# Mutational analysis of a nanobody against a DUF4325 domain-containing protein

Target, a DUF4325 domain-containing protein from Pseudomonadota: MVVKVMDHVRTASSYEDGDVIFRLILPPVMEGQRVEVDFTGITSVPSAFVNAAFVRLLEQVSLERAREVLTFVQSTRQINELIRSRFEFVEQEKKRLAGV

Starting nanobody: EVQLVESGGGLVQPGGSLRLSCAASGRYVSTYALAWFRQAPGQEREFVAGISSLGRYILYADSVRGRFTNSRDNSKNTLYLQMNSLRAEDTAVYYCAAIDLEALLQRTPSDEFGYWGQGTLVTVSS

Backbone model:
């Protein structure tokens, strides 16, 4: 499955834009279907977009599962590093909350 | 855009109970984590309880764990806080907030984004 971000949102600049992408990708990710997210035309995104679109997946699937099925294509270093750092931060916080 | 309106505050005796409600409105309200924060006079706003947008994470401050119950009714877009065994130190203005998952897990307000109600006063006094 391929989701081209700019086919669904104007700018990928808000939490609400991120929610549009999230609702498209959540069902196939939960079923273990491979999903390509295509960032053609986008050079950077704010944390709010990443948190709404991708980080919320970790409520339903493990980080391992998310990494197995999600691919980010036509992306930039800023986008890739932001997604990675937000996934790692949330996973670290989940582990901390599961401990004492 | 999310609008939040708290209600249910009031005066109650120590050991008593109150139930706070937060009526949330807006097209995308279900996409946010919803949380309760409180602020006593002269103190910083502190996290009380929160629930993530999909309900996977239900968090409580240590000071209220076992006494307060946070719940969310998406059909009514309403967040509830059932407060039992109230103590004088629970006296504060209670705020409802719509925040992202990161802010919920950190249990802190997000400066990057977030929506806040105007608050409801809870006073616990004999």
């Amino acid at each position: 499955m391929v989701v081209k971000v700019m086919d669904h949102v104007r700018t990928a600049s808000s939490y609400e834009d991120g929610d549009v992408i999230f609702r498209l990708i959540l069902p196939p990710v939960m079923e273990g279907q491979r999903v390509e997210v295509d960032f053609t035309g986008i050079t950077s995104v704010p944390s709010a977009f990443v948190n709404a679109a991708f980080v919320r997946l970790l409520e339903q699937v493990s980080l391992e599962r998310a990494r197995e099925v999600l691919t980010f294509v036509q992306s930039t270093r800023q986008i890739n590093e932001l997604i990675r750092s937000r996934f790692e931060f949330v996973e670290q916080e989940k582990k901390r909350l599961a401990g004492v | 855009e999310v609008q939040l309106v708290e209600s249910g505050g009031g005066l109650v005796q120590p050991g008593g109970s109150l139930r706070l409600s937060c009526a949330a409105s807006g097209r995308y309200v279900s996409t946010y984590a919803l949380a309760w924060f409180r602020q006593a006079p002269g103190q910083e706003r502190e996290f009380v309880a929160g629930i993530s947008s999909l309900g996977r994470y239900i968090l409580y401050a240590d000071s209220v764990r076992g006494r307060f119950t946070n719940s969310r009714d998406n059909s009514k877009n309403t967040l509830y806080l059932q407060m039992n065994s109230l103590r004088a130190e629970d006296t504060a203005v209670y705020y409802c907030a719509a925040i992202d998952l990161e802010a919920l897990l950190q249990r802190t307000p997000s400066d990057e984004f977030g929506y806040w109600g105007q608050g409801t006063l809870v006073t616990v006094s004999s």

The site lay on target helices. CDR1 met target Y15, E16, D19 and R23, CDR2 gathered around target E59, and CDR3 covered target N51, V55 and the helical face carrying R86, F89, V90 and E93.

All structures and binding effects described here were computed, not measured. Numbering is sequential along each chain, and residues belong to the binder unless assigned to the target. Each design was compared with its parent, the best design up to that point.

## 1. L54→R, L101→D, L105→Y

L54→R, L101→D and L105→Y produced a large predicted impairment. The parent's leucines had covered target F22, E59 and Q60 (L54), V55 and E59 (L101), and V90 and E93 (L105). The variant could not be placed reliably. Aspartate near target E59 may have been repelled, although no mutation was isolated.

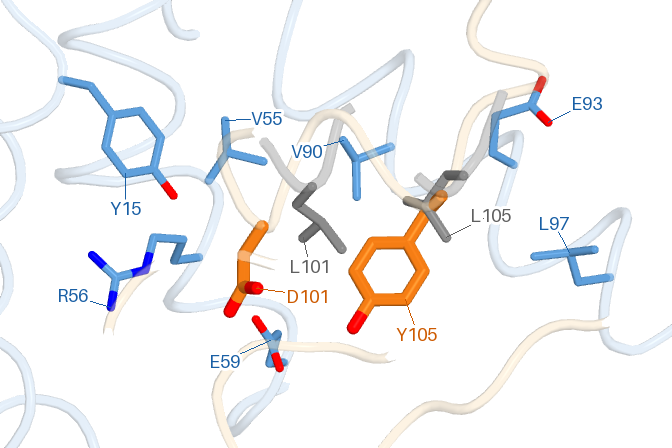
L105→Y and L101→D laid onto the parent's pose near target V55, E59, V90 and E93, with old side chains gray, new ones orange and target residues blue. Here and below, any dashes link polar atoms that lie close in one sampled model; the description keeps to bonds found in a majority of the models.

## 2. Y28→W, D100→E, L105→R

The Y28→W, D100→E, L105→R variant was predicted to engage the target far less strongly than the parent, and had no dependable pose. Y28 had touched target E16, while D100 had hydrogen-bonded to target N51. A longer acid may have missed that bond, and arginine may have suited nonpolar target V90 poorly.

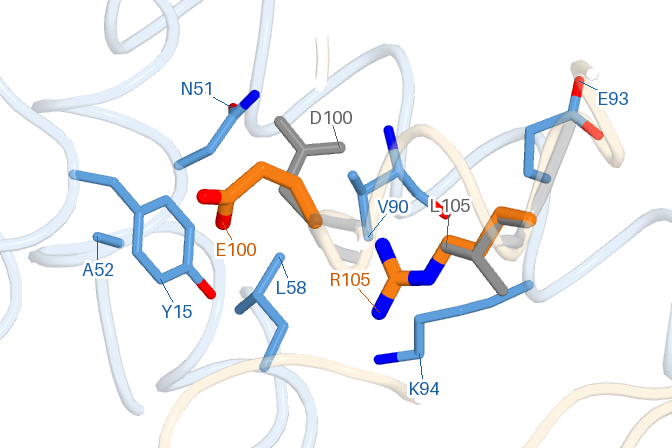
L105→R and D100→E laid onto the parent's pose near target Y15, N51, V90 and E93.

## 3. Y57→D, L101→H

Following Y57→D and L101→H, the nanobody was expected to bind much less tightly. Y57 had rested against target E59 and K94, and L101 against target V55 and E59. No credible pose emerged; charge repulsion at position 57 and lost hydrophobic packing at 101 were both plausible causes.

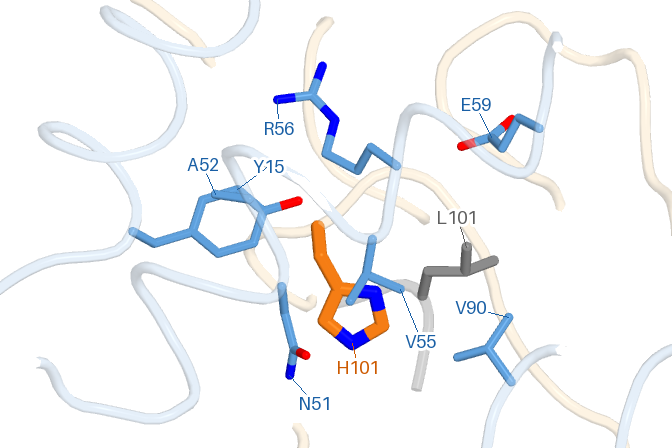
L101→H laid onto the parent's pose near target V55, R56 and E59.

## 4. R56→H, Y57→T

Once R56→H and Y57→T were introduced, the modelled interaction persisted about unaltered. H56 lost arginine's hydrogen bond to the target E59 backbone, and T57 only grazed target L97, while F113 gained packing against target A48. The original side chains therefore appeared dispensable, but the parent was kept.

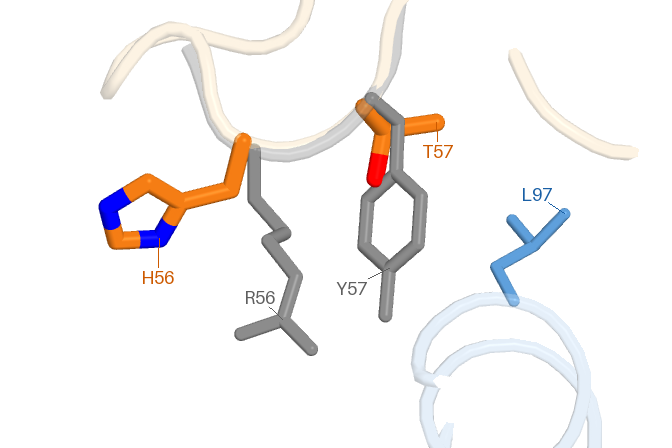
Y57→T and R56→H near target L97, with the parent laid onto the new pose.

## 5. S52→F, Y57→R, E112→G

Against the parent, S52→F with Y57→R and E112→G was computed to be far weaker, with no reliable placement. S52 had hydrogen-bonded to target E59, whereas E112 had only brushed target P46, S47 and A48. Phenylalanine removed the serine hydroxyl and may have crowded the site.

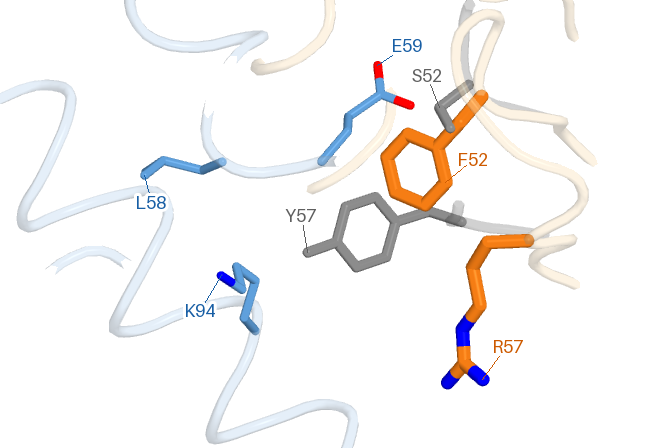
Y57→R and S52→F laid onto the parent's pose near target L58, E59 and K94.

## 6. S53→F, Y57→R, R107→K

According to the prediction, the S53→F, Y57→R, R107→K variant bound far worse than the parent. Its pose was uncertain. S53 had also hydrogen-bonded to target E59, and R107 had scarcely reached target L97. A lost hydroxyl again offered an explanation, but Y57→R, shared with design 5, could also have contributed.

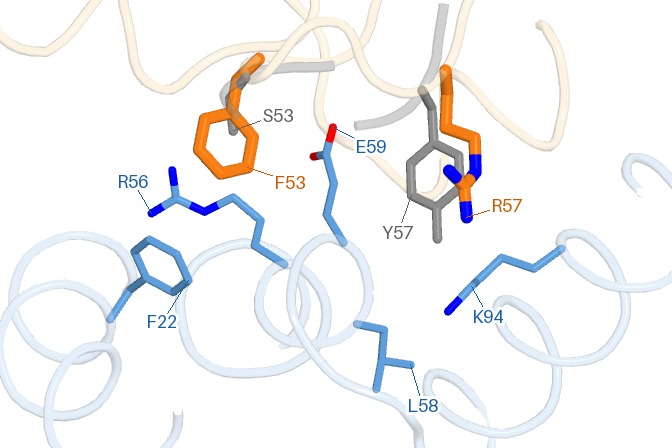
Y57→R and S53→F near target F22, E59 and K94.

## 7. R56→K, E102→Y, T108→D

R56→K, E102→Y and T108→D gave a predicted improvement, and this design became the parent. E102 had formed a salt bridge with target R86 and a hydrogen bond with target N51. Y102 instead lay against target N51, R86, F89 and V90, suggesting that broad aromatic packing outweighed the charge pair.

K56 barely reached target E59, and position 108 made no lasting contact before or after. CDR1 lost contacts from Y28 to target E16 and from T31 to target Y15 and D19. The gain could not be assigned to one mutation.

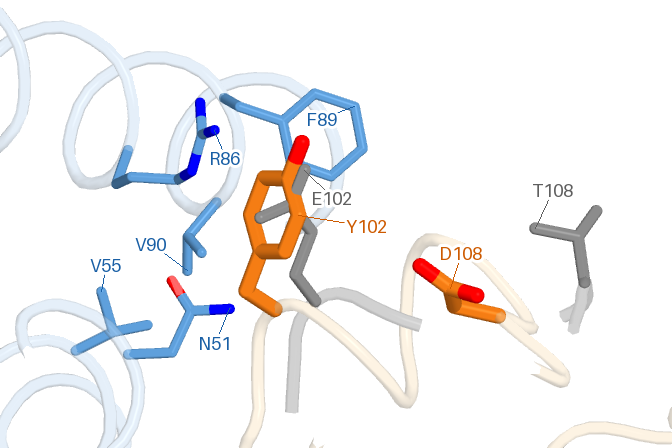
E102→Y and T108→D, shown with target N51, R86, F89 and V90.

## 8. Y28→H, Y102→V

The Y28→H, Y102→V variant engaged the target less strongly than the parent in the model. V102 kept target N51 and F89 but lost R86 and V90. H28 exchanged target R23 for target E16 and a hydrogen bond to target D19, which apparently did not compensate for valine's shorter reach.

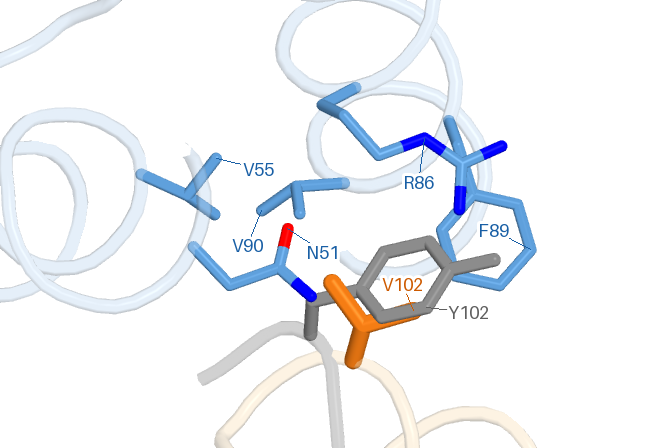
Y102→V near target N51, R86, F89 and V90.

## 9. Y102→L, G114→A

Following Y102→L and G114→A, binding was predicted to be less tight. L102 gained target V55 but lost target R86, and A114 gave up a faint contact with target Y15. The S53 hydrogen bond to target E59 also disappeared. Hydrophobicity alone seemed insufficient at position 102.

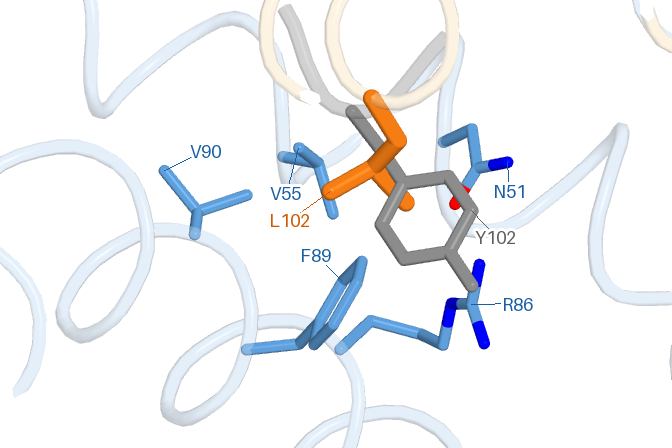
Y102→L near target N51, V55, R86 and F89.

## 10. Y102→L, Q106→R

Once Y102→L and Q106→R were introduced, the computed interaction weakened. This time L102 retained target R86 but lost target N51, while R106 met target F89 as glutamine had. S53 again lost its bond to target E59. In neither design did leucine span target N51 and R86 as tyrosine did.

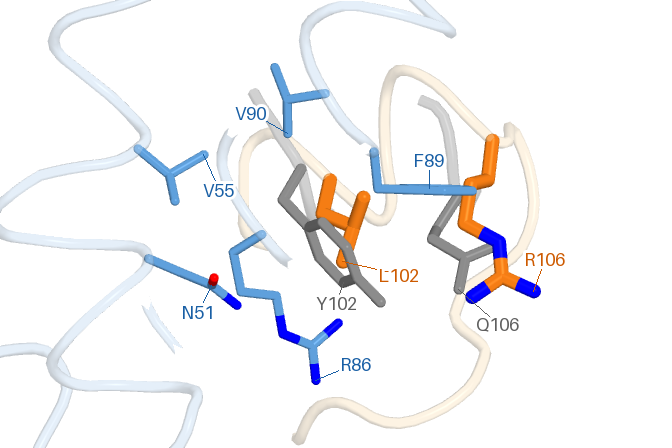
Y102→L and Q106→R near target N51, R86, F89 and V90.

## 11. Y28→W, D100→W, L105→S

Relative to the parent, Y28→W with D100→W and L105→S was predicted to be far weaker, and no pose was convincing. Y28 had touched target R23, and D100 had fitted against target Y15, N51 and R56. Tryptophan may have been too bulky at 100, and serine too small to cover target V90 and E93.

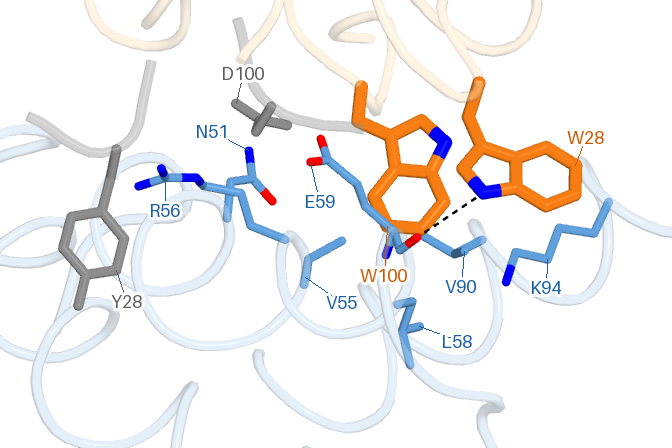
D100→W and Y28→W, shown with target N51, V55, R56 and E59.

## 12. Y32→D, I99→K, E112→L

The prediction had the Y32→D, I99→K, E112→L variant binding far worse than the parent. Y32 had leaned on target Y15 and hydrogen-bonded to target D19; D32 made only a hydrogen bond to target Y15. Positions 99 and 112 lost marginal contacts. Trading a ring for an acid near target D19 was a likely cost.

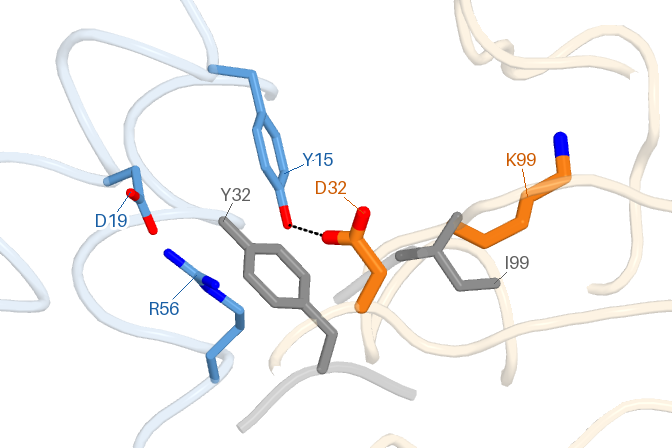
Y32→D and I99→K near target Y15, D19 and R56.

## 13. S52→Y, L59→F, Y102→N

S52→Y, L59→F and Y102→N caused a large computed impairment. Y52 touched target E59 without serine's hydrogen bond, and L54 lost its hold on that glutamate. N102 hydrogen-bonded to target R86 but lost target V90, while F59 settled against target L97. Disruption around target E59 probably outweighed the new contacts.

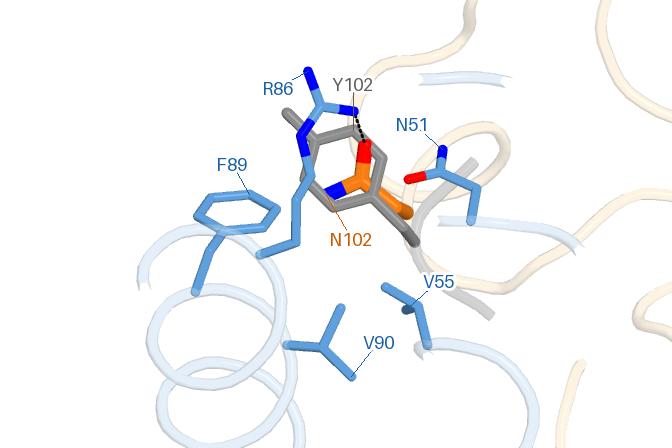
Y102→N near target N51, R86, F89 and V90.

## 14. Y28→T, S110→D

The Y28→T, S110→D variant was predicted to engage the target more strongly than the parent, and replaced it. Y28 had contacted target R23, whereas T28 only skimmed target E16 and D19. Position 110 had no steady contact in either form. T31 regained its backbone hydrogen bond to target Y15, and L101 loosened from target E59. These changes did not clearly explain the gain.

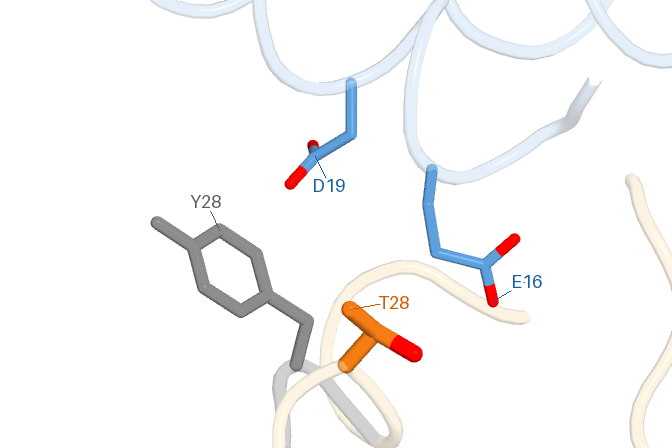
Y28→T near target E16 and D19, with the parent laid onto the new pose.

## 15. L54→V, L101→F

Following L54→V and L101→F, the nanobody was expected to bind less tightly. V54 still touched target E59 but lost the backbone hydrogen bond to it and the packing against target Q60. F101 left target V55 and E59 and merely grazed target L97. The pose shifted, loosening other CDR2 contacts, so shape appeared to matter even among hydrophobic residues.

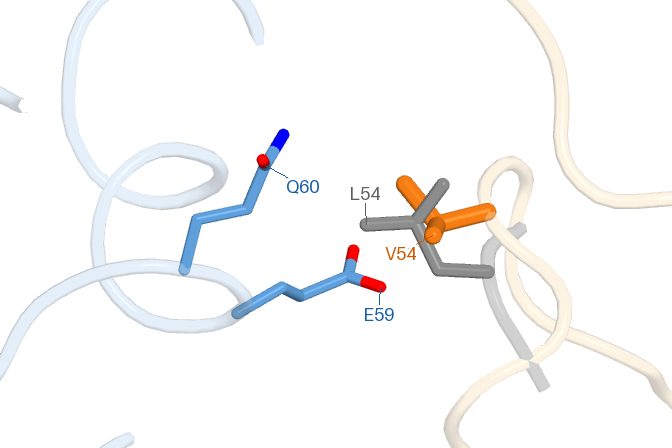
L54→V near target E59 and Q60.

## 16. Y57→F, L105→W, Q106→F

With Y57→F, L105→W and Q106→F introduced, the modelled interaction weakened greatly and no trustworthy pose remained. L105 and Q106 had lain along target F89, V90 and E93, where larger rings may not have fitted. Y57→F seemed a less likely cause, since it removed only a hydroxyl.

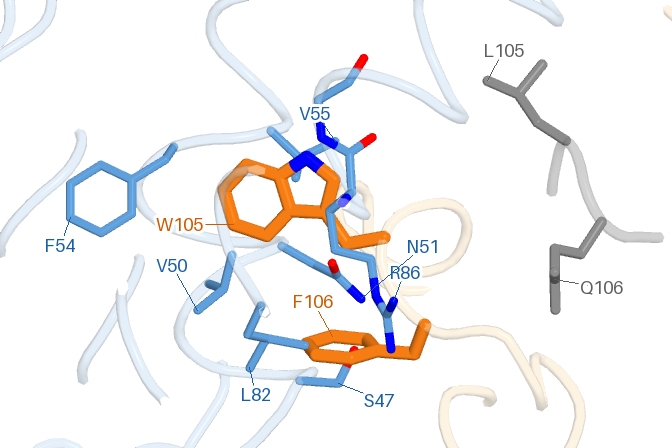
L105→W and Q106→F laid onto the parent's pose, shown with target N51, F54, R86 and F87.

## 17. L101→Q, R107→K, F113→W

Compared with the parent, L101→Q with R107→K and F113→W was predicted to be far weaker. Q101 formed hydrogen bonds with target Y15 and E59, and W113 added packing against target Y15. K107, however, lost arginine's salt bridge to target E93 while staying near the like-charged target R96. That loss, or the cost of burying a polar glutamine, may have outweighed the additions.

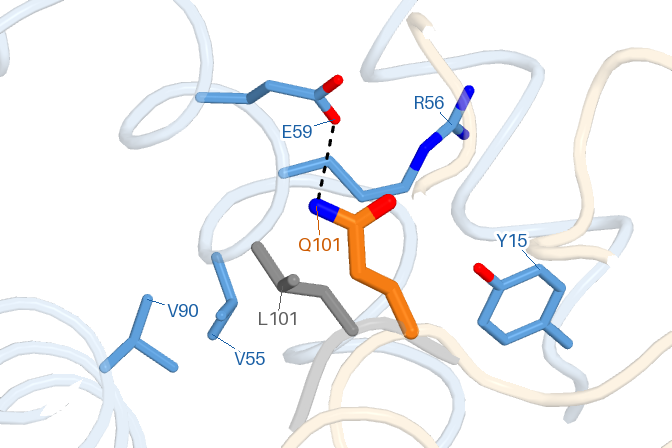
L101→Q near target Y15, V55, R56 and E59.

## Best design and target preferences

Design 14 was best overall, carrying Y28→T, R56→K, E102→Y, T108→D and S110→D. It was predicted to bind far better than the starting nanobody, with moderate confidence in its interface.

Final sequence: EVQLVESGGGLVQPGGSLRLSCAASGRTVSTYALAWFRQAPGQEREFVAGISSLGKYILYADSVRGRFTNSRDNSKNTLYLQMNSLRAEDTAVYYCAAIDLYALLQRDPDDEFGYWGQGTLVTVSS

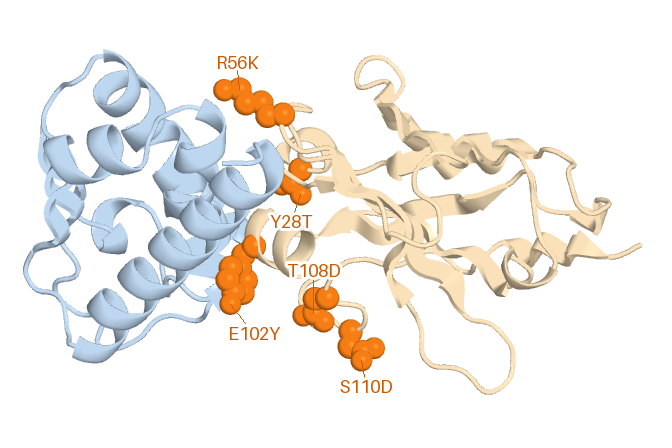
The final complex, with the target pale blue, the binder pale orange and side chains that differ from the start as orange spheres.

The predictions favored a binder that surrounded target E59 with hydrogen bonds, from the small S52 and S53 side chains and the backbone of residues 54 to 56, with leucine at 54. In CDR3 they favored tyrosine at 102 across target N51, R86 and F89, aspartate at 100 beside target N51, and leucines at 101 and 105. Y32 supplied a ring against target Y15, and R107 a charge partner for target E93. Positions 28, 56, 108 and 110 accepted change, as did 57 in one design.

Designs fared poorly in the predictions when they put bulky rings at 52, 53, 100 or 105, acids at 32 or 57, polar or aromatic residues at 101, or smaller residues in place of Y102. Because mutations always came in groups, these preferences remained inferences.